# Reshaping a minibinder against adenosylcobinamide kinase

The target, adenosylcobinamide kinase from Eubacteriales: MTSGKVILVTGGARSGKSEVAEQLAAAFSGRVIYLATAGVHDDEMVHRVEKHQSRRPAHWATVEETHRLAQALMAVPRGCCVLVDCLTLWITNLLLDDSLPPQGAAEVDKEEYIINETLRMVETARSRELILILVSNQVGCGVVPDNRLGRLFRDVAGRVNQQVAALADRVYLVTAGIPVELKSIAAKIGREEI

The starting minibinder, 93 residues long: SDDPDEEKAQYFVTARDRDSGDYYVFLVEITAKGGKAHAVGTMLDSPEAEKDVIEYDFKVASLDNTAAVKKELLKMFDANGYDVYRIWQVKVN

Backbone model:
Amino acid sequence: MTSGKVILVTGGARSGKSEVAEQLAAAFSGRVIYLATAGVHDDEMVHRVEKHQSRRPAHWATVEETHRLAQALMAVPRGCCVLVDCLTLWITNLLLDDSLPPQGAAEVDKEEYIINETLRMVETARSRELILILVSNQVGCGVVPDNRLGRLFRDVAGRVNQQVAALADRVYLVTAGIPVELKSIAAKIGREEI
Amino acid sequence: SDDPDEEKAQYFVTARDRDSGDYYVFLVEITAKGGKAHAVGTMLDSPEAEKDVIEYDFKVASLDNTAAVKKELLKMFDANGYDVYRIWQVKVN
């Protein structure tokens, strides 16, 4: 059994999910690495965010990786804590990259590629014995987008969240700053209850 | 719509909320007529659509001037407390 853990922190707009994820990482007694998926891009980048919120401890190392999360996780020290901020941007980065799936890839489309990369990320975290904390926006029901990319984003983000939640050791839903661990209270569907 | 004088454009915008520090993805839909444009930004990753809609009016001769439109989108998001990470024009096939 590995000592690694996978933790998903999700929530809606202004739920406090990033603060909860930071608190979880800060409780880890070892090395914490902040993995920023919001990196500098040469194309279409209009404005770089210069100001950071100061609540993050200054001694956390920062790694910028917009695309290859599994590869980035292979490069960090074994057994450390990695806070990925965030999967939502990561999915967007991949969806906006017209070179994906790469030439020769087994995946038939971009959605399959992103789902497989999600699996590889989780597997890598396990093999490196990491405490992996993933921040992701809750994907809601709102207005269905009137364009293919918007619909694809909602579909892929929802499926990534489901895949990660199924594989995670803990899933926190944050509402009004209050984290609720969903797996500990989840209903058991299918056996005796129907 | 069928209005020949009405221009339409769509943008994908990722932005960081200054207060929460969270990143969000917006679909911004713009309609323009007679040098006057109306933009509606809808947060794609929120369960509450009404609360997560932002609107902005601006002047532009044509939506084909993507540089001018992107500058106005920066103002739109700044006014609503967001720092923009990326603006991407949605291409129609």

The site on the target includes a glycine-rich loop carrying Arg14 and leading into Lys17, two polar strand residues, Asp85 and Asn137, and a largely hydrophobic helical surface formed by Leu89, Thr92, Leu96, Leu149 and Phe153. A long loop runs from Gln138 to Asn147. All structures and outcomes here are computed predictions, not laboratory measurements.

## The central strands and neighboring loops

The first step puts asparagine in place of the binder's Tyr23, a strand residue lying against target Ala38, Cys86 and Leu89. The design ranks better and becomes the running best. Asn23 keeps the backbone hydrogen bond to target Asn137, gives up Ala38 and gains a hydrogen bond to Asp85. A small amide probably suits that carboxylate better than a bulky ring does.

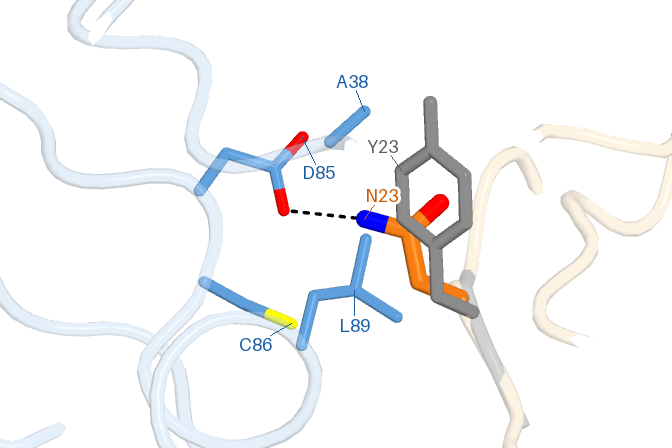
Asparagine (orange) in place of Tyr23 (gray), with target Ala38, Asp85, Cys86 and Leu89 (blue). These views use one predicted model apiece and draw its polar contacts as dashes; the text follows the consensus of the predictions, so the two can differ.

Next come two binder loop mutations: glycine in place of Asp19, which has no lasting contact, and leucine in place of Ala49, which grazes target Val143. The ranking hardly moves, and neither is kept. Neither new residue settles against the target, which may be why.

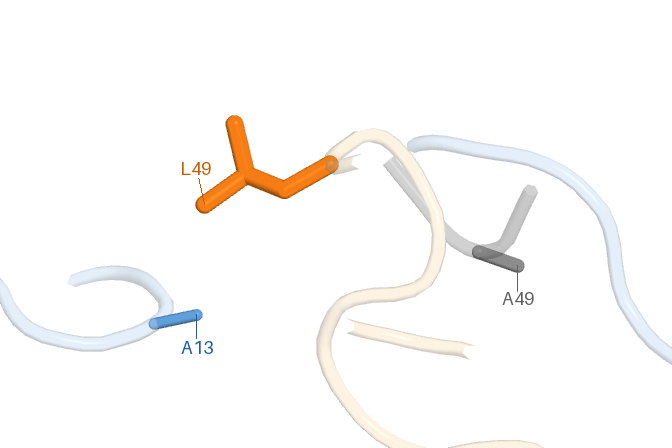
Leucine in place of Ala49, with target Ala13 and the old binder superposed on the new pose.

The third step tries leucine in place of Thr14, which rests on target Leu89 and Thr92, and methionine in place of Asp45, which hydrogen-bonds to target Asn137 and touches Thr88 and Phe153. This pair ranks worse and is dropped. Leu14 keeps the same partners, while the methionine reaches target Val139 and Ala157 but loses the hydrogen bond. Either that loss or the extra bulk at position 14 could be responsible.

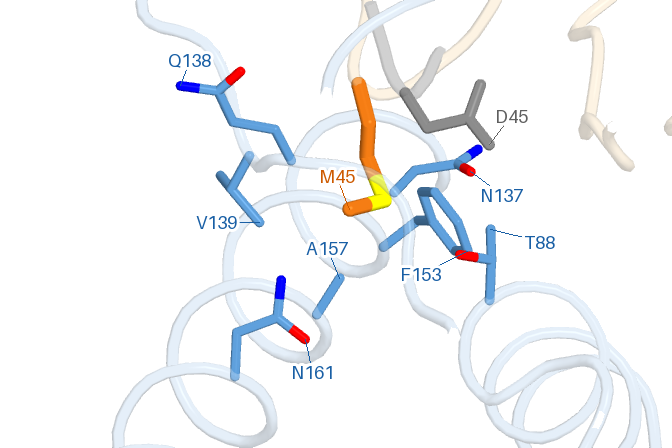
Methionine in place of Asp45, with target Thr88, Asn137, Val139, Phe153 and Ala157.

Leucine in place of Asn23, the partner of target Asp85, is then combined with proline in place of Arg86, which lies against target Gly39 and His41. The result ranks far worse and is discarded. The binder can no longer be placed reliably, so there are no new contacts to read. Leucine cannot make the amide's hydrogen bond, and proline may disrupt its strand, but the two effects cannot be separated.

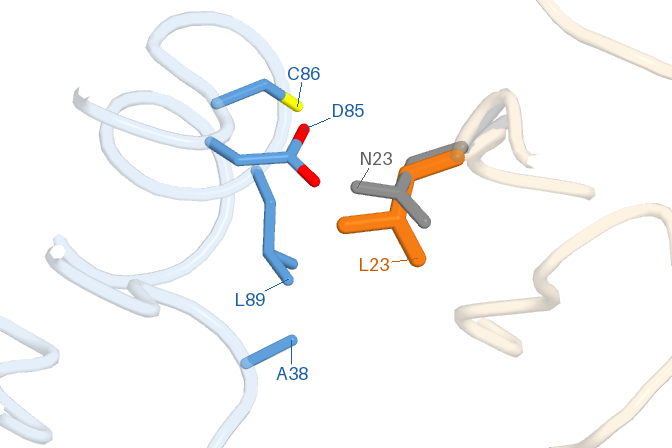
Leucine in place of Asn23, with target Ala38, Asp85, Cys86 and Leu89.

Histidine in place of the same Arg86 comes with serine in place of Gly21, which brushes target Ser18 and Arg55. The design ranks about level, so the running best stands. Ser21 hydrogen-bonds to target Arg55, and His86 still meets target His41. Arginine itself therefore seems dispensable here.

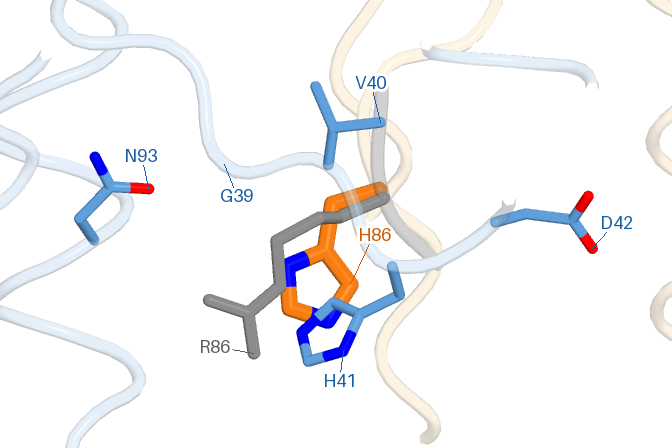
Histidine in place of Arg86, with target Gly39, Val40, His41 and Asp42.

## The glycine-rich loop and the long loop

The sixth step introduces methionine in place of both Tyr24 and Glu29. The tyrosine touches target Ala13 and hydrogen-bonds to the Arg14 backbone, while the glutamate just reaches target Asp146. This variant ranks better, and both mutations are carried forward. Met24 loses the hydrogen bond but lies along Ala13 and Arg14, and binder Asp17, Ser20 and Asp22 all gain contacts with that arginine. Met29 only skims Asp146. A flexible side chain may let the target loop nestle closer, or removing a negative charge near Asp146 may help.

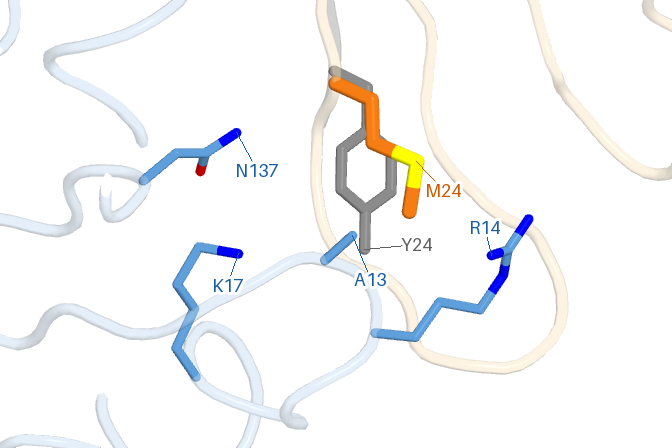
Methionine in place of Tyr24, with target Ala13, Arg14, Lys17 and Asn137.

Proline now goes in place of two binder loop residues: Ala49, currently without a stable contact, and Lys91, which grazes target Asn147. The pair ranks better, giving a new running best. Pro49 sits against target Gly142 and Arg154, and the Pro91 backbone hydrogen-bonds to Asn147. Binder Leu44 and Asp45 also gain hydrogen bonds, to target Arg154 and Thr88 respectively. Stiffer loops plausibly hold these contacts in register, though neither proline is tested alone.

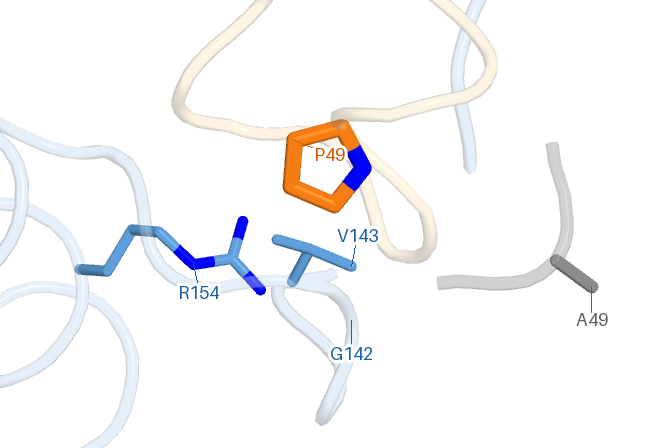
Proline in place of Ala49, with target Gly142, Val143 and Arg154 and the old binder superposed on the new pose.

The next mutations are glycine in place of Asp17, which forms a salt bridge with target Arg14, and tryptophan in place of Val90, which touches target Leu149. Together they rank worse and are left behind. Trp90 additionally reaches target Leu96, but the salt bridge disappears, as does the hydrogen bond from binder Pro91. The cost may lie in the missing charge or in a large ring displacing the binder's tail.

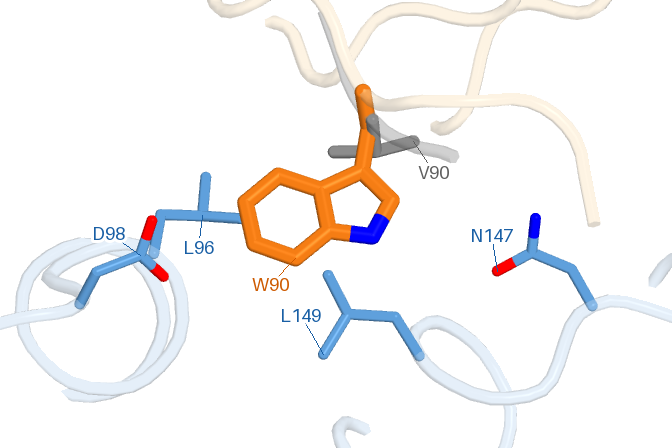
Tryptophan in place of Val90, with target Leu96, Asp98, Asn147 and Leu149.

## Around the hydrophobic helical surface

The ninth step puts leucine in place of Asp45, now hydrogen-bonded to target Thr88 and Asn137, and tyrosine in place of Lys70, which has no persistent partner. Little changes in the ranking, and the running best stays. Leu45 trades those bonds for packing against target Val139, Arg154 and Ala157 and a backbone hydrogen bond with Gly140. Tyr70 finds target Met45. The new contacts apparently compensate, so the earlier setback with methionine cannot simply be blamed on losing aspartate.

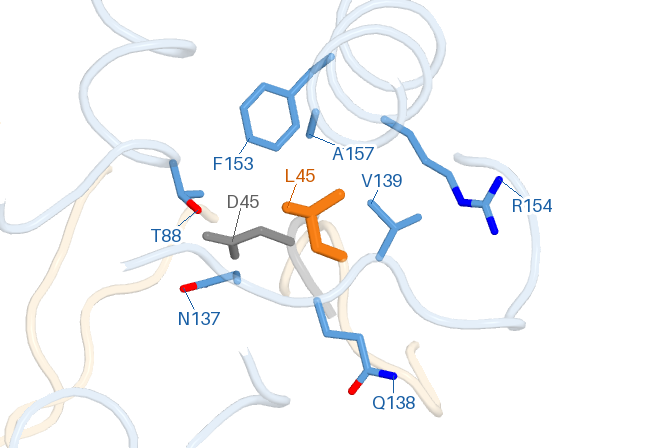
Leucine in place of Asp45, with target Thr88, Asn137, Val139, Phe153, Arg154 and Ala157.

Threonine in place of Arg16, which touches target His52 near the like-charged Arg55, is paired with serine in place of Trp88, which covers target Thr92 and Leu96. The design ranks about the same and is not adopted. Thr16 loses touch with the target, and Ser88 makes only glancing contacts. Relief of repulsion, plus a salt bridge from binder Lys70 to target Glu44, may offset the lost packing.

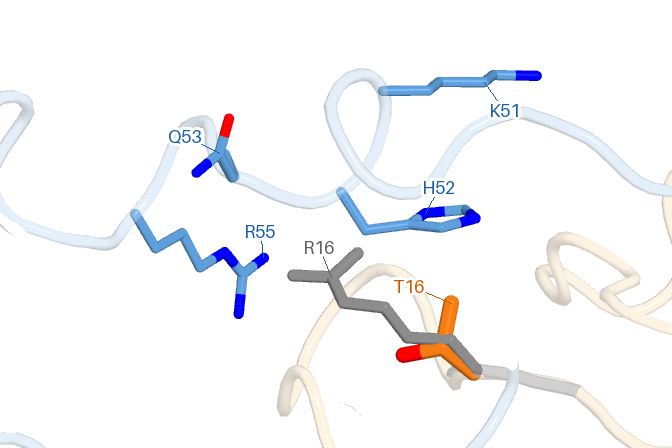
Threonine in place of Arg16, with target Lys51, His52, Gln53 and Arg55.

Then comes alanine in place of Leu44, which fits against target Pro145, Gly150 and Phe153, with glutamine in place of the binder's Asn93, which touches target Arg148. This ranks worse, and neither is retained. Gln93 keeps its partner, whereas Ala44 reaches only Phe153 and loses the backbone hydrogen bond to target Arg154. The shortened side chain is the likelier cause.

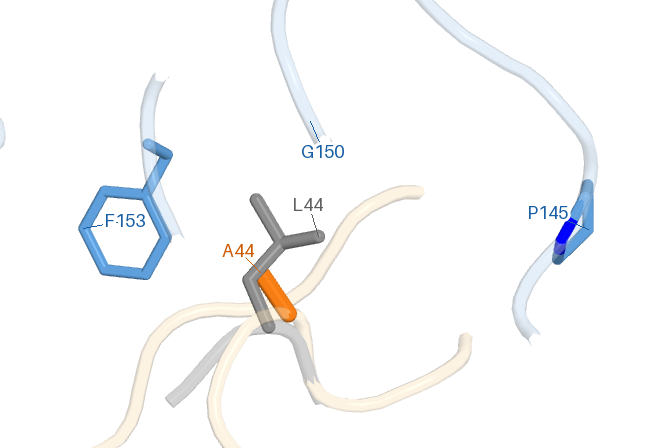
Alanine in place of Leu44, with target Pro145, Gly150 and Phe153.

Tyrosine in place of that same Leu44 follows, alongside threonine in place of Asp83, which brushes target Lys51. The variant ranks worse than the running best and is set aside. Thr83 meets target Val49, and Tyr44 keeps leucine's packing partners, but the bond to target Arg154 is again missing. Leucine's size may be what positions this backbone, although both tests include a second mutation.

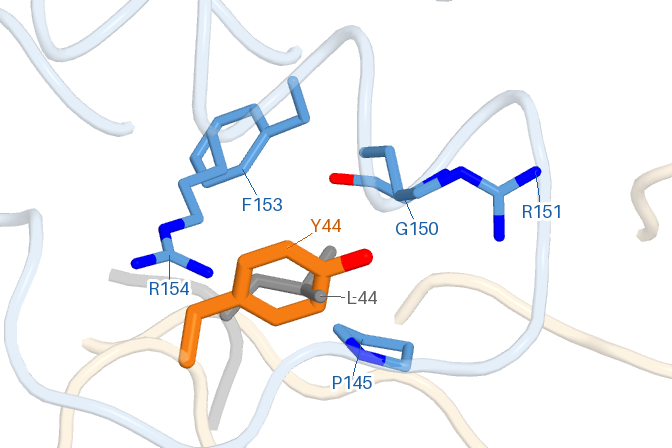
Tyrosine in place of Leu44, with target Pro145, Gly150, Phe153 and Arg154.

## The binder's first hairpin and helix

The thirteenth step puts aspartate in place of Ser20, which lies against target Arg14, and glutamate in place of Leu74, which skims target Met45 and Arg48. With the ranking essentially unchanged, neither is kept. Asp20 makes a backbone hydrogen bond to target Arg55 but no salt bridge, and Glu74 sits near the like-charged target Asp42. Neither added charge seems to find a useful partner.

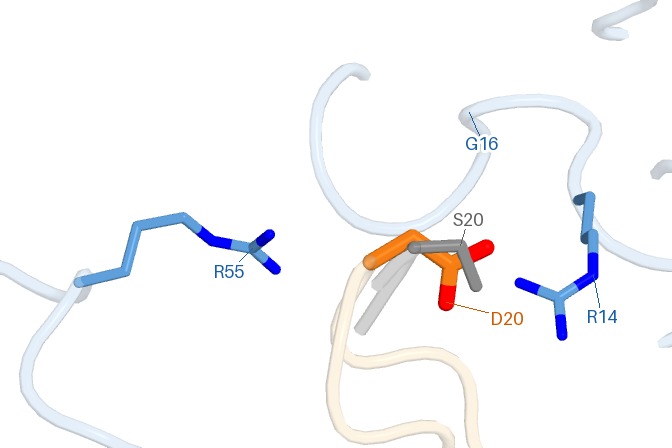
Aspartate in place of Ser20, with target Arg14, Gly16 and Arg55.

Aspartate in place of Ser20 returns with methionine in place of Phe12, which contacts target Leu96 and Leu149. This ranks about level too, leaving the running best intact. Asp20 only brushes target Arg14 and Ser18. Met12 keeps both leucine contacts, suggesting that this patch does not require an aromatic ring.

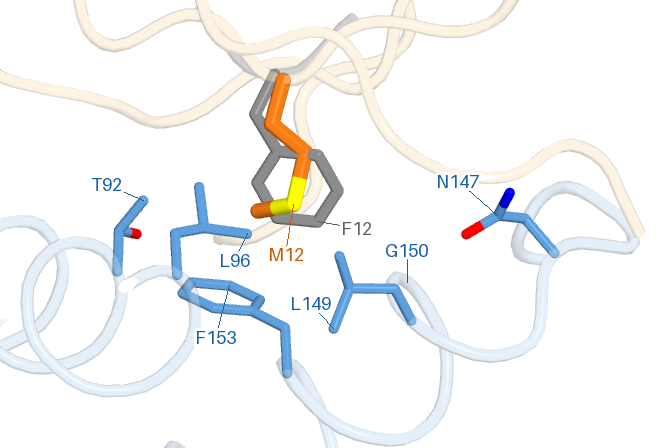
Methionine in place of Phe12, with target Thr92, Leu96, Leu149 and Phe153.

Leucine in place of Lys71 alters a binder helix position with no settled target contact. The ranking is much the same, and the mutation is not taken up. Leu71 grazes target Met45, Val46 and His47, probably too lightly to matter.

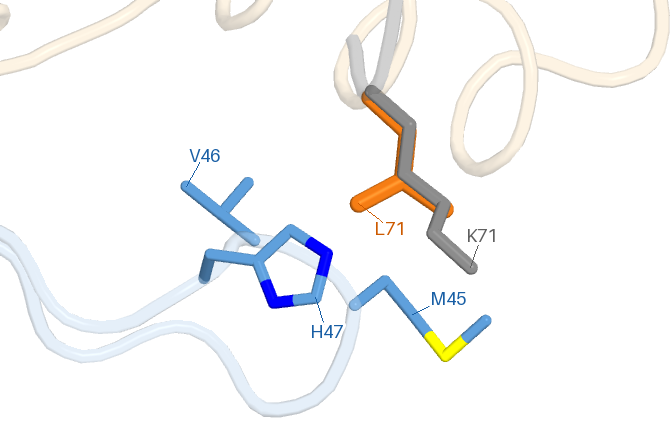
Leucine in place of Lys71, with target Met45, Val46 and His47.

## The whole interface

The best design overall comes from the seventh step: SDDPDEEKAQYFVTARDRDSGDNMVFLVMITAKGGKAHAVGTMLDSPEPEKDVIEYDFKVASLDNTAAVKKELLKMFDANGYDVYRIWQVPVN

It carries Asn23, Met24, Met29, Pro49 and Pro91, ranks far better than the start, and has a confidently predicted interface.

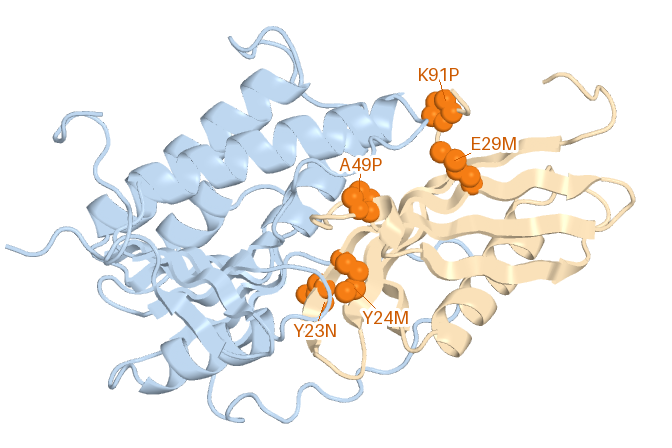
The final complex, with the target pale blue, the binder pale orange and the side chains that differ from the start as orange spheres.

The predictions favor a small polar side chain at binder position 23, facing target Asp85, and a medium-sized hydrophobic one, leucine, at 44, against target Pro145, Gly150 and Phe153. Methionines at 24 and 29 are favored as a pair, as are loop prolines at 49 and 91. In the best model, binder Asp17 and Asp22 meet the positive charges of target Arg14 and Lys17.

There appears to be latitude at binder position 12, for phenylalanine or methionine, and at 45, for aspartate or leucine. The mutations to avoid, each judged only as part of a pair, are above all leucine at 23 with proline at 86, then alanine or tyrosine at 44, glycine at 17 with tryptophan at 90, and leucine at 14 with methionine at 45.